# Fitting a nanobody to ribosomal protein bS16

The site on bacterial small ribosomal subunit protein bS16 poses a mixed chemical problem. Arginines, acidic groups and exposed backbone lie beside aromatic rings and methionines, so a binder must cover nonpolar surface without stranding polar groups. Every structure and outcome described here is predicted, and none rests on a binding measurement.

Target sequence: MAVKIRLTRMGAKKAPFYRIVATDSRKARDGMYIEQIGYYDPTKEPALVNIDAEIAKKWLNNGAQPTETVRNLFKANGIIEK

Starting nanobody: QVQLVESGGGLVQTGDSLRLSCAASGRGVRIYDMGWFRQAPGKERELVAAISGYPRYPYYADFAKGRFTISRDNAKNMLYLRMSSLKPEDTAVYYCAASTRPLRLGSTSGYDYWGQGTQVTVSS

Co-folded model of the target and the binder:
């Protein structure tokens, strides 16, 4: 099982707006995403983060591996405990 | 299977406004992103604008910025394009398109479903 949870850019260049997505780690190209978990806008103060907890926990329980950035977002937003 | 039906095209004059609509229907398939494309006679089909569903985040081609507004009603499965300050060069067949996977919004590929198009003609 080679599913990762990562950020992918949804916005245009110079507009860093991201989806949080489950993706097959062997297919790291744009448009090869399995499912959207949430979105993240780092340009807001505070940063805008919206995570569907049910979908996020489903993928985590199935062994999907978040990237370091996504793991930090999940921790800060109550998806992963510390 | 998704079906897309455009409406709202027609003949208008330079400077006019026009609102295109696209009704999406179908079962068993989640629609993530939607977009409007256009094709003028003798030209390649080009992206006009795209919009995500969650959240509703728009993207515009350079020629559309400031004149066109894409919007979406997720509850009604409707996609809209409000076009203002129309010019003769906006004359084209306009197509609604939908993707069942999340896309990068400026992408012109990855749209799985297409409408049959609606003609917009802008006279001087």
């Amino acid at each position: 099982m080679a599913v990762k949870i990562r950020l992918t850019r949804m916005g245009a260049k110079k507009a860093p707006f991201y989806r949080i997505v489950a993706t097959d780690s062997r297919k790291a190209r744009d448009g090869m995403y399995i499912e959207q978990i949430g979105y993240y806008d780092p340009t807001k103060e505070p940063a805008l983060v919206n995570i569907d907890a049910e979908i996020a926990k489903k993928w985590l329980n199935n062994g999907a591996q978040p990237t370091e950035t996504v793991r930090n977002l999940f921790k800060a937003n109550g998806i992963i405990e510390k | 299977q998704v079906q897309l039906v455009e409406s709202g095209g027609g003949l208008v004059q330079t400077g006019d406004s026009l609102r295109l609509s696209c009704a999406a229907s179908g079962r068993g398939v989640r629609i993530y992103d939607m977009g409007w494309f256009r094709q003028a006679p003798g030209k390649e089909r080009e992206l006009v604008a795209a919009i995500s569903g969650y959240p509703r985040y728009p993207y515009y081609a350079d020629f559309a910025k400031g004149r066109f507004t894409i919007s979406r009603d997720n509850a009604k499965n409707m996609l809209y394009l409000r076009m203002s300050s129309l010019k003769p060069e906006d004359t084209a067949v306009y197509y609604c398109a939908a993707s069942t996977r999340p896309l990068r919004l400026g992408s012109t590929s990855g749209y799985d479903y297409w409408g049959q198009g609606t003609q917009v003609t802008v006279s001087s």

Numbering is sequential along each chain and follows no antibody scheme. The starting design is initially the best so far. Its CDR1 forms a salt bridge with the target's Arg19, its CDR2 lays rings against the target's strands, and its CDR3 reaches the target's Met10, Met32 and Tyr33.

## 1. R30S/L103G/L105F

Predicted binding is weaker with R30S/L103G/L105F, and the mutant cannot be placed reliably. The binder's Arg30 has no steady contact to lose, but Leu103 bonds through its backbone to the target's Arg19, and Leu105 rests on the target's Met10. Glycine may loosen CDR3, or phenylalanine may crowd the methionine.

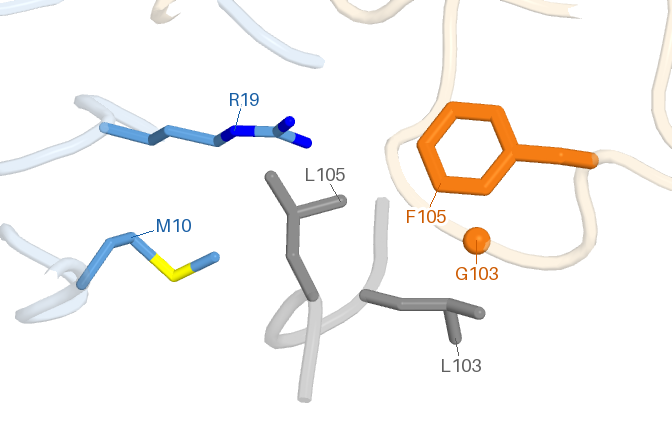
L103G/L105F near the target's Met10 and Arg19, with old side chains gray, new ones orange and target residues blue. Each close-up shows one of several predicted models, with close polar atoms joined by dashes; the description keeps to bonds found in a majority of the models.

## 2. R30G/S52T/Y57F

R30G/S52T/Y57F weakens predicted binding relative to the start and leaves the pose uncertain. In CDR2, Ser52 only grazes the target, while Tyr57 covers the target's Met10, Gly11 and Phe17. Phenylalanine keeps that ring and threonine adds just a methyl group, so the contacts offer no clear explanation.

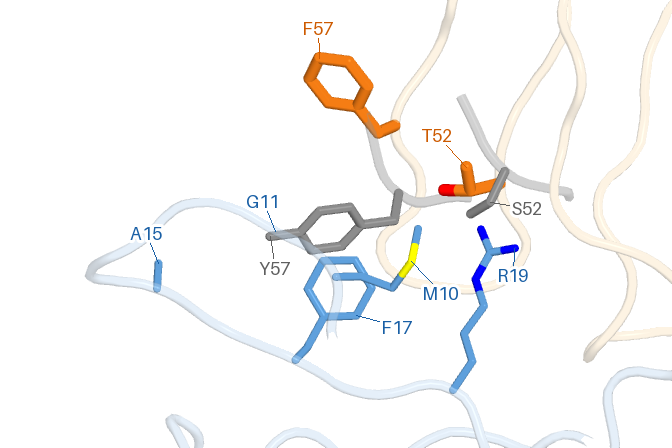
Y57F/S52T beside the target's Met10, Gly11, Phe17 and Arg19.

## 3. R101F/R104F

With R101F/R104F, predicted binding is weaker than at the start, and no dependable complex emerges. The binder's Arg101 lies against the target's Met32, and Arg104 sits near the like-charged target Arg9. Removing that charge should ease repulsion, but two rigid rings may fit CDR3 poorly.

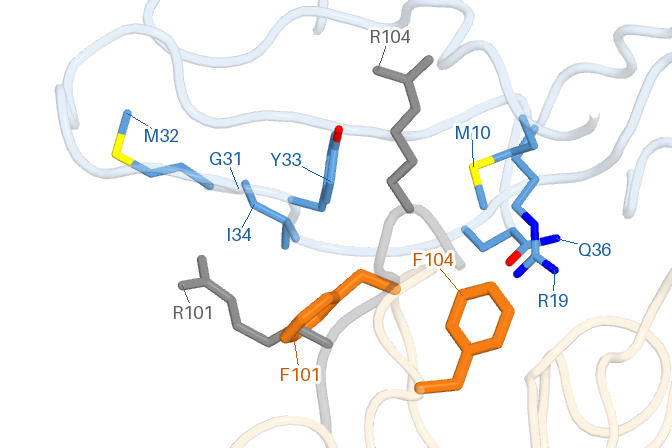
R101F/R104F among the target's Met10, Arg19, Met32 and Tyr33.

## 4. Y57K/R101W

The Y57K/R101W mutant has weaker predicted binding than the start and no settled orientation. Lysine removes the binder's ring from the target's Phe17, while tryptophan replaces a flexible chain beside the target's Met32 with a broad one. Either could spoil the fit.

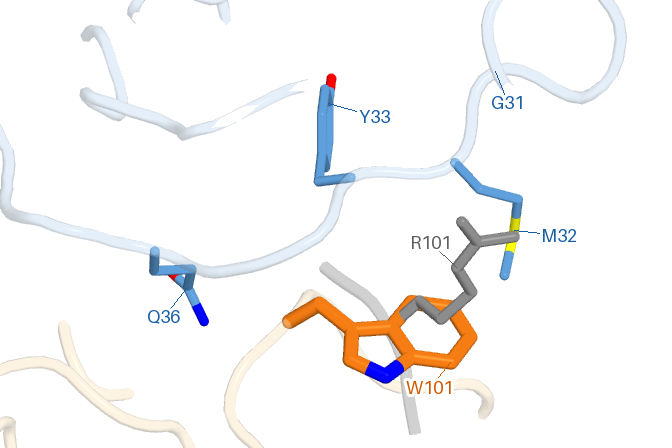
R101W near the target's Gly31, Met32 and Tyr33.

## 5. D33N/R101A/L103F

Predicted binding becomes much weaker with D33N/R101A/L103F, whose pose is unresolved. The binder's Asp33 pairs with the target's Arg19, and neutral asparagine cannot form that salt bridge. This is a plausible cause, although the edits also shorten the side chain against the target's Met32 and enlarge the binder's residue 103.

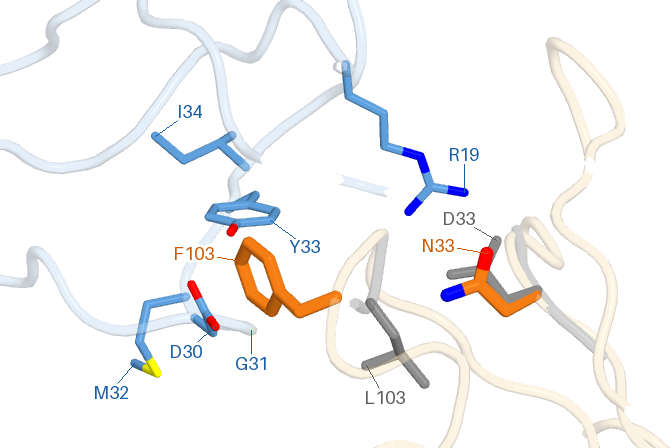
L103F/D33N laid onto the earlier pose, near the target's Arg19, Asp30 and Tyr33.

## 6. Y32I/Y54R/P55V

Y32I/Y54R/P55V also gives much weaker predicted binding, with no trustworthy placement. The binder's Tyr32 skims the target, whereas Tyr54 covers the target's Gln36, Gly38, Tyr39 and Asn50 and hydrogen-bonds to Gln36 and Asn50. The binder's Pro55 meets the target's Met10, Phe17 and Tyr39. Losing both rings probably undoes the shape of the CDR2 tip.

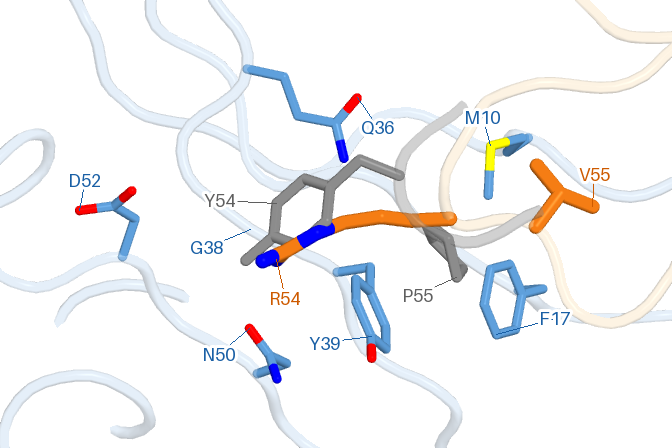
Y54R/P55V laid onto the earlier pose, near the target's Phe17, Gln36, Tyr39 and Asn50.

## 7. Y32F/R101I/P102V

For Y32F/R101I/P102V, predicted binding is much weaker than at the start and the arrangement is doubtful. The binder's Pro102 sits against the target's Arg19 and Tyr33, next to Arg101. Adjacent branched residues may reshape this turn, though a cost from losing the binder's Tyr32 hydroxyl cannot be excluded.

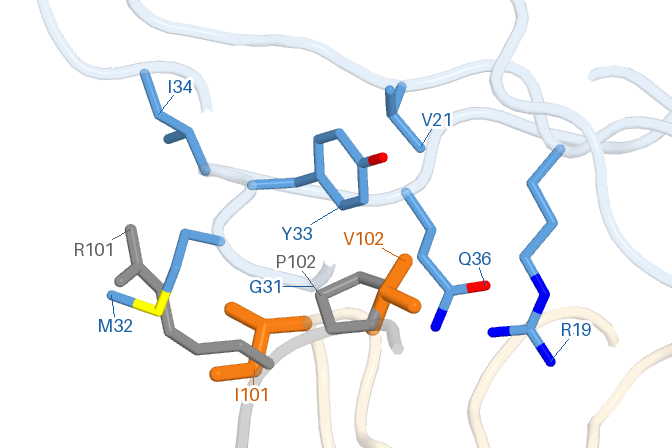
P102V/R101I near the target's Arg19, Val21, Met32 and Tyr33.

## 8. Y54W/R104P/S109Y

Predicted binding is stronger with Y54W/R104P/S109Y, which becomes the best design so far. The binder's Trp54 keeps the backbone bond to the target's Gln36 and extends its coverage to Ile37, though the hydrogen bond to Asn50 goes. Pro104 removes the positive charge near the target's Arg9 and settles against the target's Tyr33.

Where the binder's Ser109 made no steady contact, tyrosine touches the target's Asp30 and bonds to its backbone. The binder's Tyr32 also reaches the target's Glu35. Broader packing and less repulsion probably both help, but no edit can be credited alone.

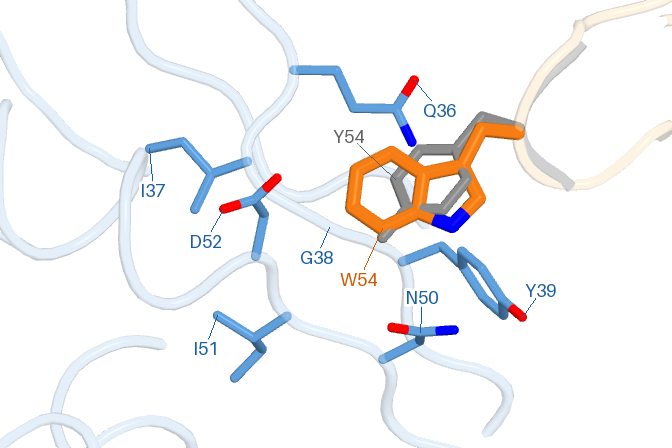
Y54W against the target's Gln36, Ile37, Gly38, Tyr39 and Asn50.

## 9. P55F/L105F/G110N

Adding P55F/L105F/G110N makes predicted binding much weaker and the pose unreliable. The binder's Pro55 fits against the target's Phe17 and Tyr39, Leu105 against Met10, and Gly110 just brushes Met32. Each replacement is larger, suggesting crowding.

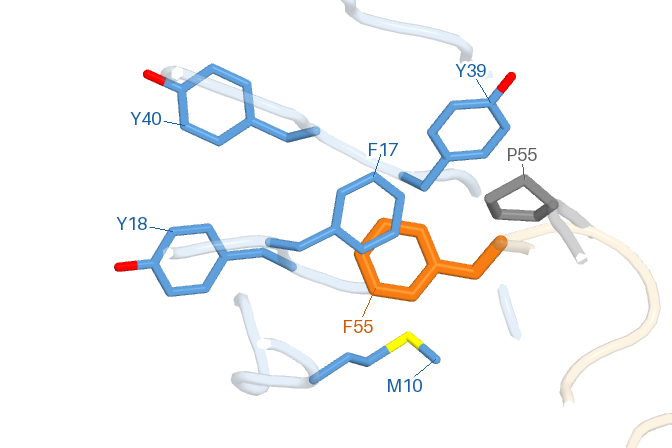
P55F laid onto the earlier pose, beside the target's Met10, Phe17 and Tyr39.

## 10. S52T/W54Y/P104Y

S52T/W54Y/P104Y has much weaker predicted binding than the best design so far, and its position is uncertain. Alongside the small edit at 52, it gives up the tryptophan that reaches the target's Ile37 and the proline against the target's Tyr33. Since Tyr54 is compatible with the starting pose, reversing that edit may not be the whole explanation.

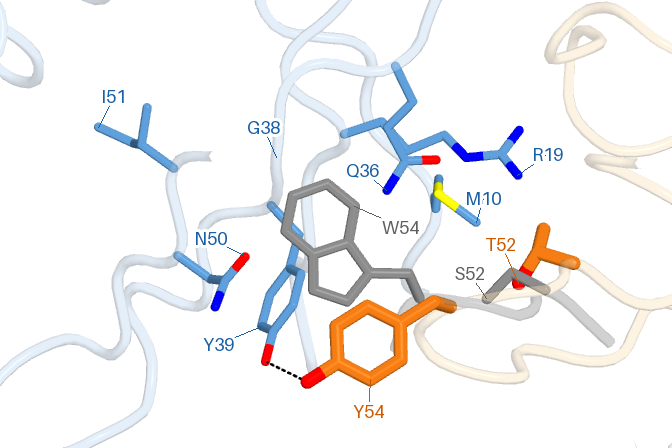
W54Y/S52T near the target's Met10, Arg19, Gln36 and Tyr39.

## 11. W54Y/P102D

With W54Y/P102D, predicted binding is again much weaker and no convincing pose forms. The binder's Pro102 now contacts the target's Arg19, Val21, Tyr33, Glu35 and Gln36, with a backbone-to-backbone bond to Tyr33. Aspartate would free the turn and bring negative charge near the target's Glu35, perhaps compounding the loss of tryptophan.

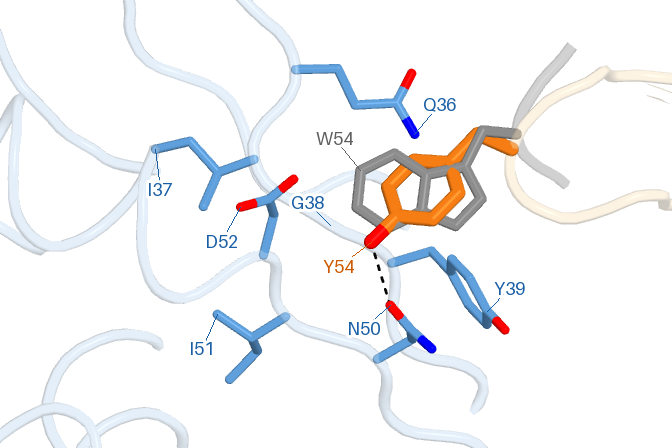
W54Y beside the target's Gln36, Ile37, Tyr39 and Asn50.

## 12. S52T/Y57H/T108D

Predicted binding is essentially unchanged by S52T/Y57H/T108D, so mutant 8 remains the best design so far. The binder's Thr52 gains contact with the target's Arg19 as Pro102 loses it. His57 retains the target's Phe17 but releases Met10 and Gly11, and Asp108, like the threonine before it, finds no steady partner. The binder's Tyr32 gains a bond to the backbone of the target's Gln36. These exchanges appear to cancel.

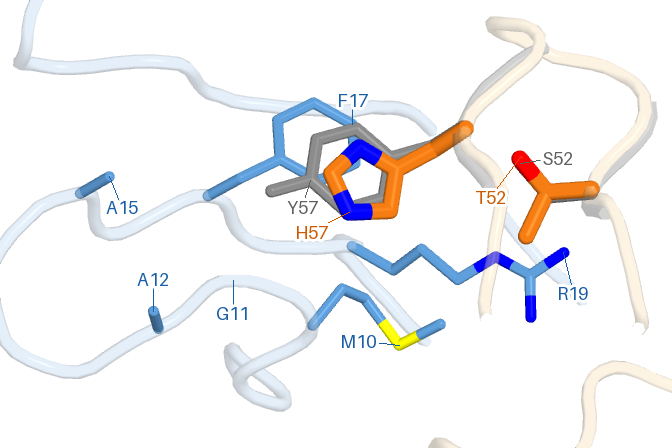
Y57H/S52T near the target's Met10, Gly11, Phe17 and Arg19.

## 13. P58A/L103Y

P58A/L103Y strengthens predicted binding and is carried forward. The binder's Tyr103 preserves the backbone bond to the target's Arg19, adds packing against the target's Asp30 and Tyr33, and bonds to the Asp30 backbone. A ring with a polar tip seems suited to this mixed surface.

The binder's Tyr32 and Arg101 also gain bonds to the target backbone, at Gln36 and Tyr33 respectively. Residue 58 makes no steady contact before or after, but P58A could contribute through CDR2 shape.

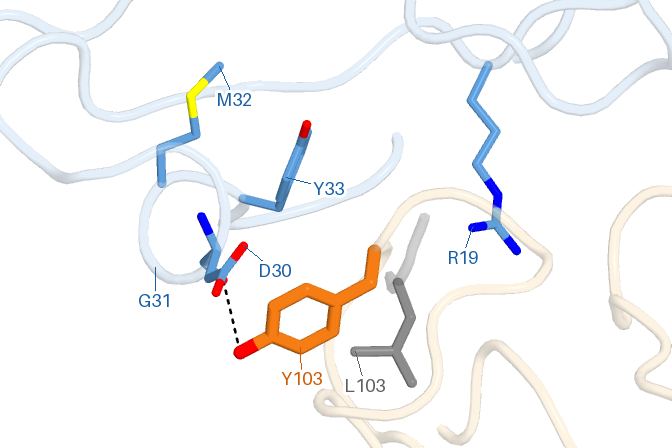
L103Y among the target's Arg19, Asp30 and Tyr33.

## 14. P55V/Y57T/Y103V

Against mutant 13, P55V/Y57T/Y103V has much weaker predicted binding and cannot be positioned with confidence. Two of the binder rings removed lie against the target's Phe17, and the third against its Asp30 and Tyr33. Short, branched side chains probably leave both patches poorly covered.

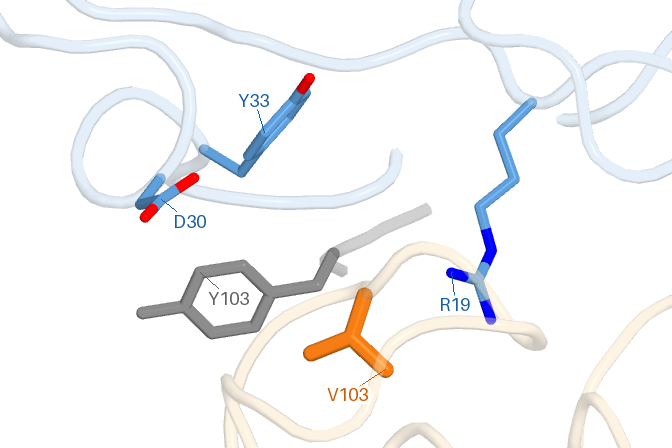
Y103V laid onto the earlier pose, near the target's Arg19, Asp30 and Tyr33.

## 15. S52T/Y57H/T108D

Applied to mutant 13, S52T/Y57H/T108D gives stronger predicted binding and becomes the best design so far. The binder's His57 keeps the target's Phe17 but drops Met10, while Thr52 and Asp108 only graze the target, the latter at Arg29. The binder's Arg101 gains a bond to the backbone of the target's Asp30, a bond Tyr103 no longer makes, and Pro102 leaves the target's Arg19.

These contacts explain the gain poorly. The same edits make no clear difference in mutant 12, so their value appears to depend on the surrounding sequence.

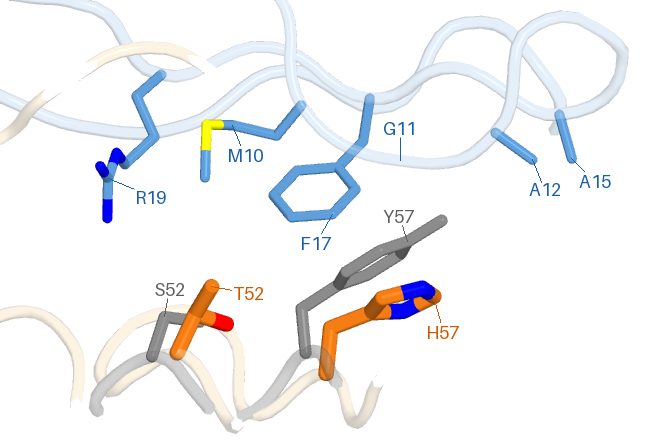
Y57H/S52T beside the target's Met10, Phe17 and Arg19.

## 16. P55L/Y103F/P104A

Predicted binding is much weaker after P55L/Y103F/P104A, and the pose becomes doubtful. Phenylalanine retains the binder's ring near the target's Asp30 and Tyr33 but lacks the hydroxyl. Two prolines also go, one against the target's Phe17 and Tyr39 and one against its Tyr33, so looser loops may matter as much as lost polarity.

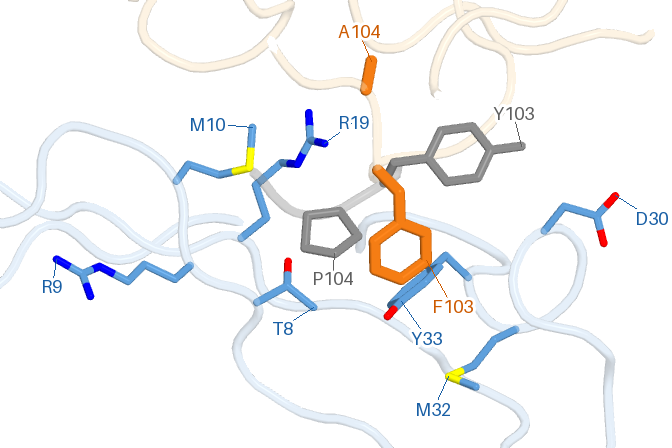
Y103F/P104A laid onto the earlier pose, near the target's Arg9, Arg19, Asp30 and Tyr33.

## 17. R30E/Y32W

R30E/Y32W leaves predicted binding much weaker than in mutant 15, with no reliable pose. The binder's Arg30 and Tyr32, peripheral at the start, now both bond to the backbone of the target's Gln36. Glutamate cannot donate a hydrogen bond as arginine does, and tryptophan may be too bulky or present its donor in an unsuitable place.

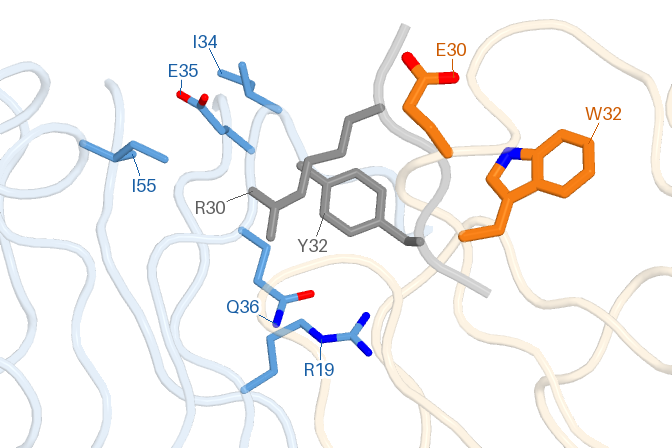
Y32W/R30E near the target's Ile34, Glu35 and Gln36.

## 18. Y103N/Y109R

Y103N/Y109R weakens predicted binding and is not kept. The binder's Asn103 retains the backbone bond to the target's Arg19 but loses the packing against Asp30 and Tyr33. Arg109 makes no steady contact, despite being opposite in charge to the target's Asp30, which the tyrosine touched. A new contact between the binder's Arg101 and the target's Gly31 apparently cannot replace the two rings.

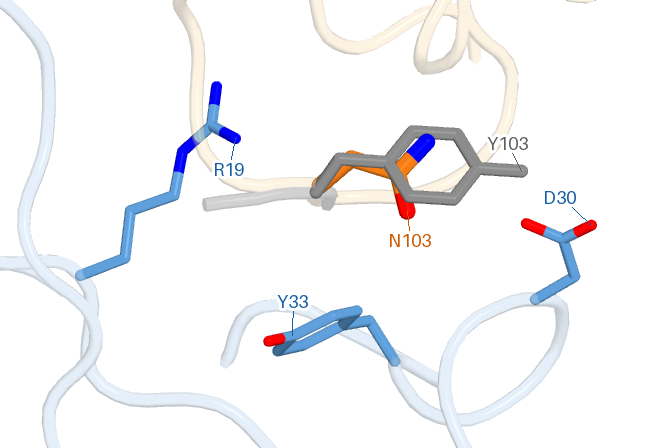
Y103N near the target's Arg19, Asp30 and Tyr33.

## What this target wants from a binder

Mutant 15 is the overall best, with a confidently modelled interface and much stronger predicted binding than the start. It carries S52T/Y54W/Y57H/P58A/L103Y/R104P/T108D/S109Y.

Final nanobody: QVQLVESGGGLVQTGDSLRLSCAASGRGVRIYDMGWFRQAPGKERELVAAITGWPRHAYYADFAKGRFTISRDNAKNMLYLRMSSLKPEDTAVYYCAASTRPYPLGSDYGYDYWGQGTQVTVSS

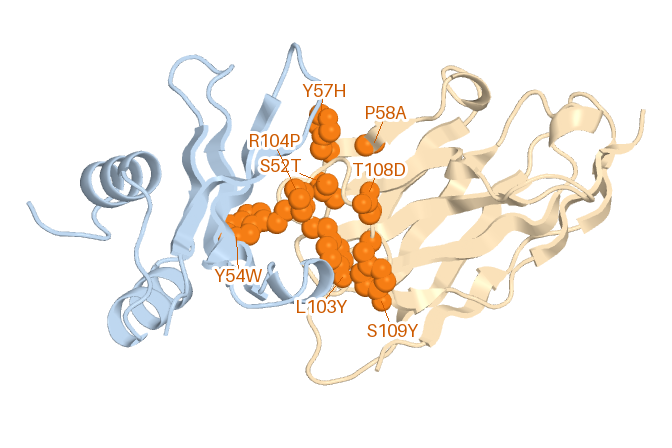
The final complex, with the target pale blue, the binder pale orange and side chains that differ from the start as orange spheres.

The predictions favor broad rings at the binder's main contacts: tryptophan at 54 across the target's Gln36 to Tyr39 and Asn50, and tyrosines at 103 and 109 around the target's Asp30. Binder position 57 accommodates tyrosine or histidine against the target's Phe17. Prolines at 55, 102 and 104 supply compact packing and probably hold the loops in shape, while Leu105 covers the target's Met10.

The favored polar arrangement keeps the binder's Asp33 paired with the target's Arg19, and hydrogen-bond donors at binder positions 30, 32 and 101 facing the target backbone. The predictions argue against replacing those donors or the contact prolines, shrinking Tyr103, enlarging Leu105, or placing positive charge near the target's Arg9. Because every mutant combines edits, these preferences are inferences from groups of changes.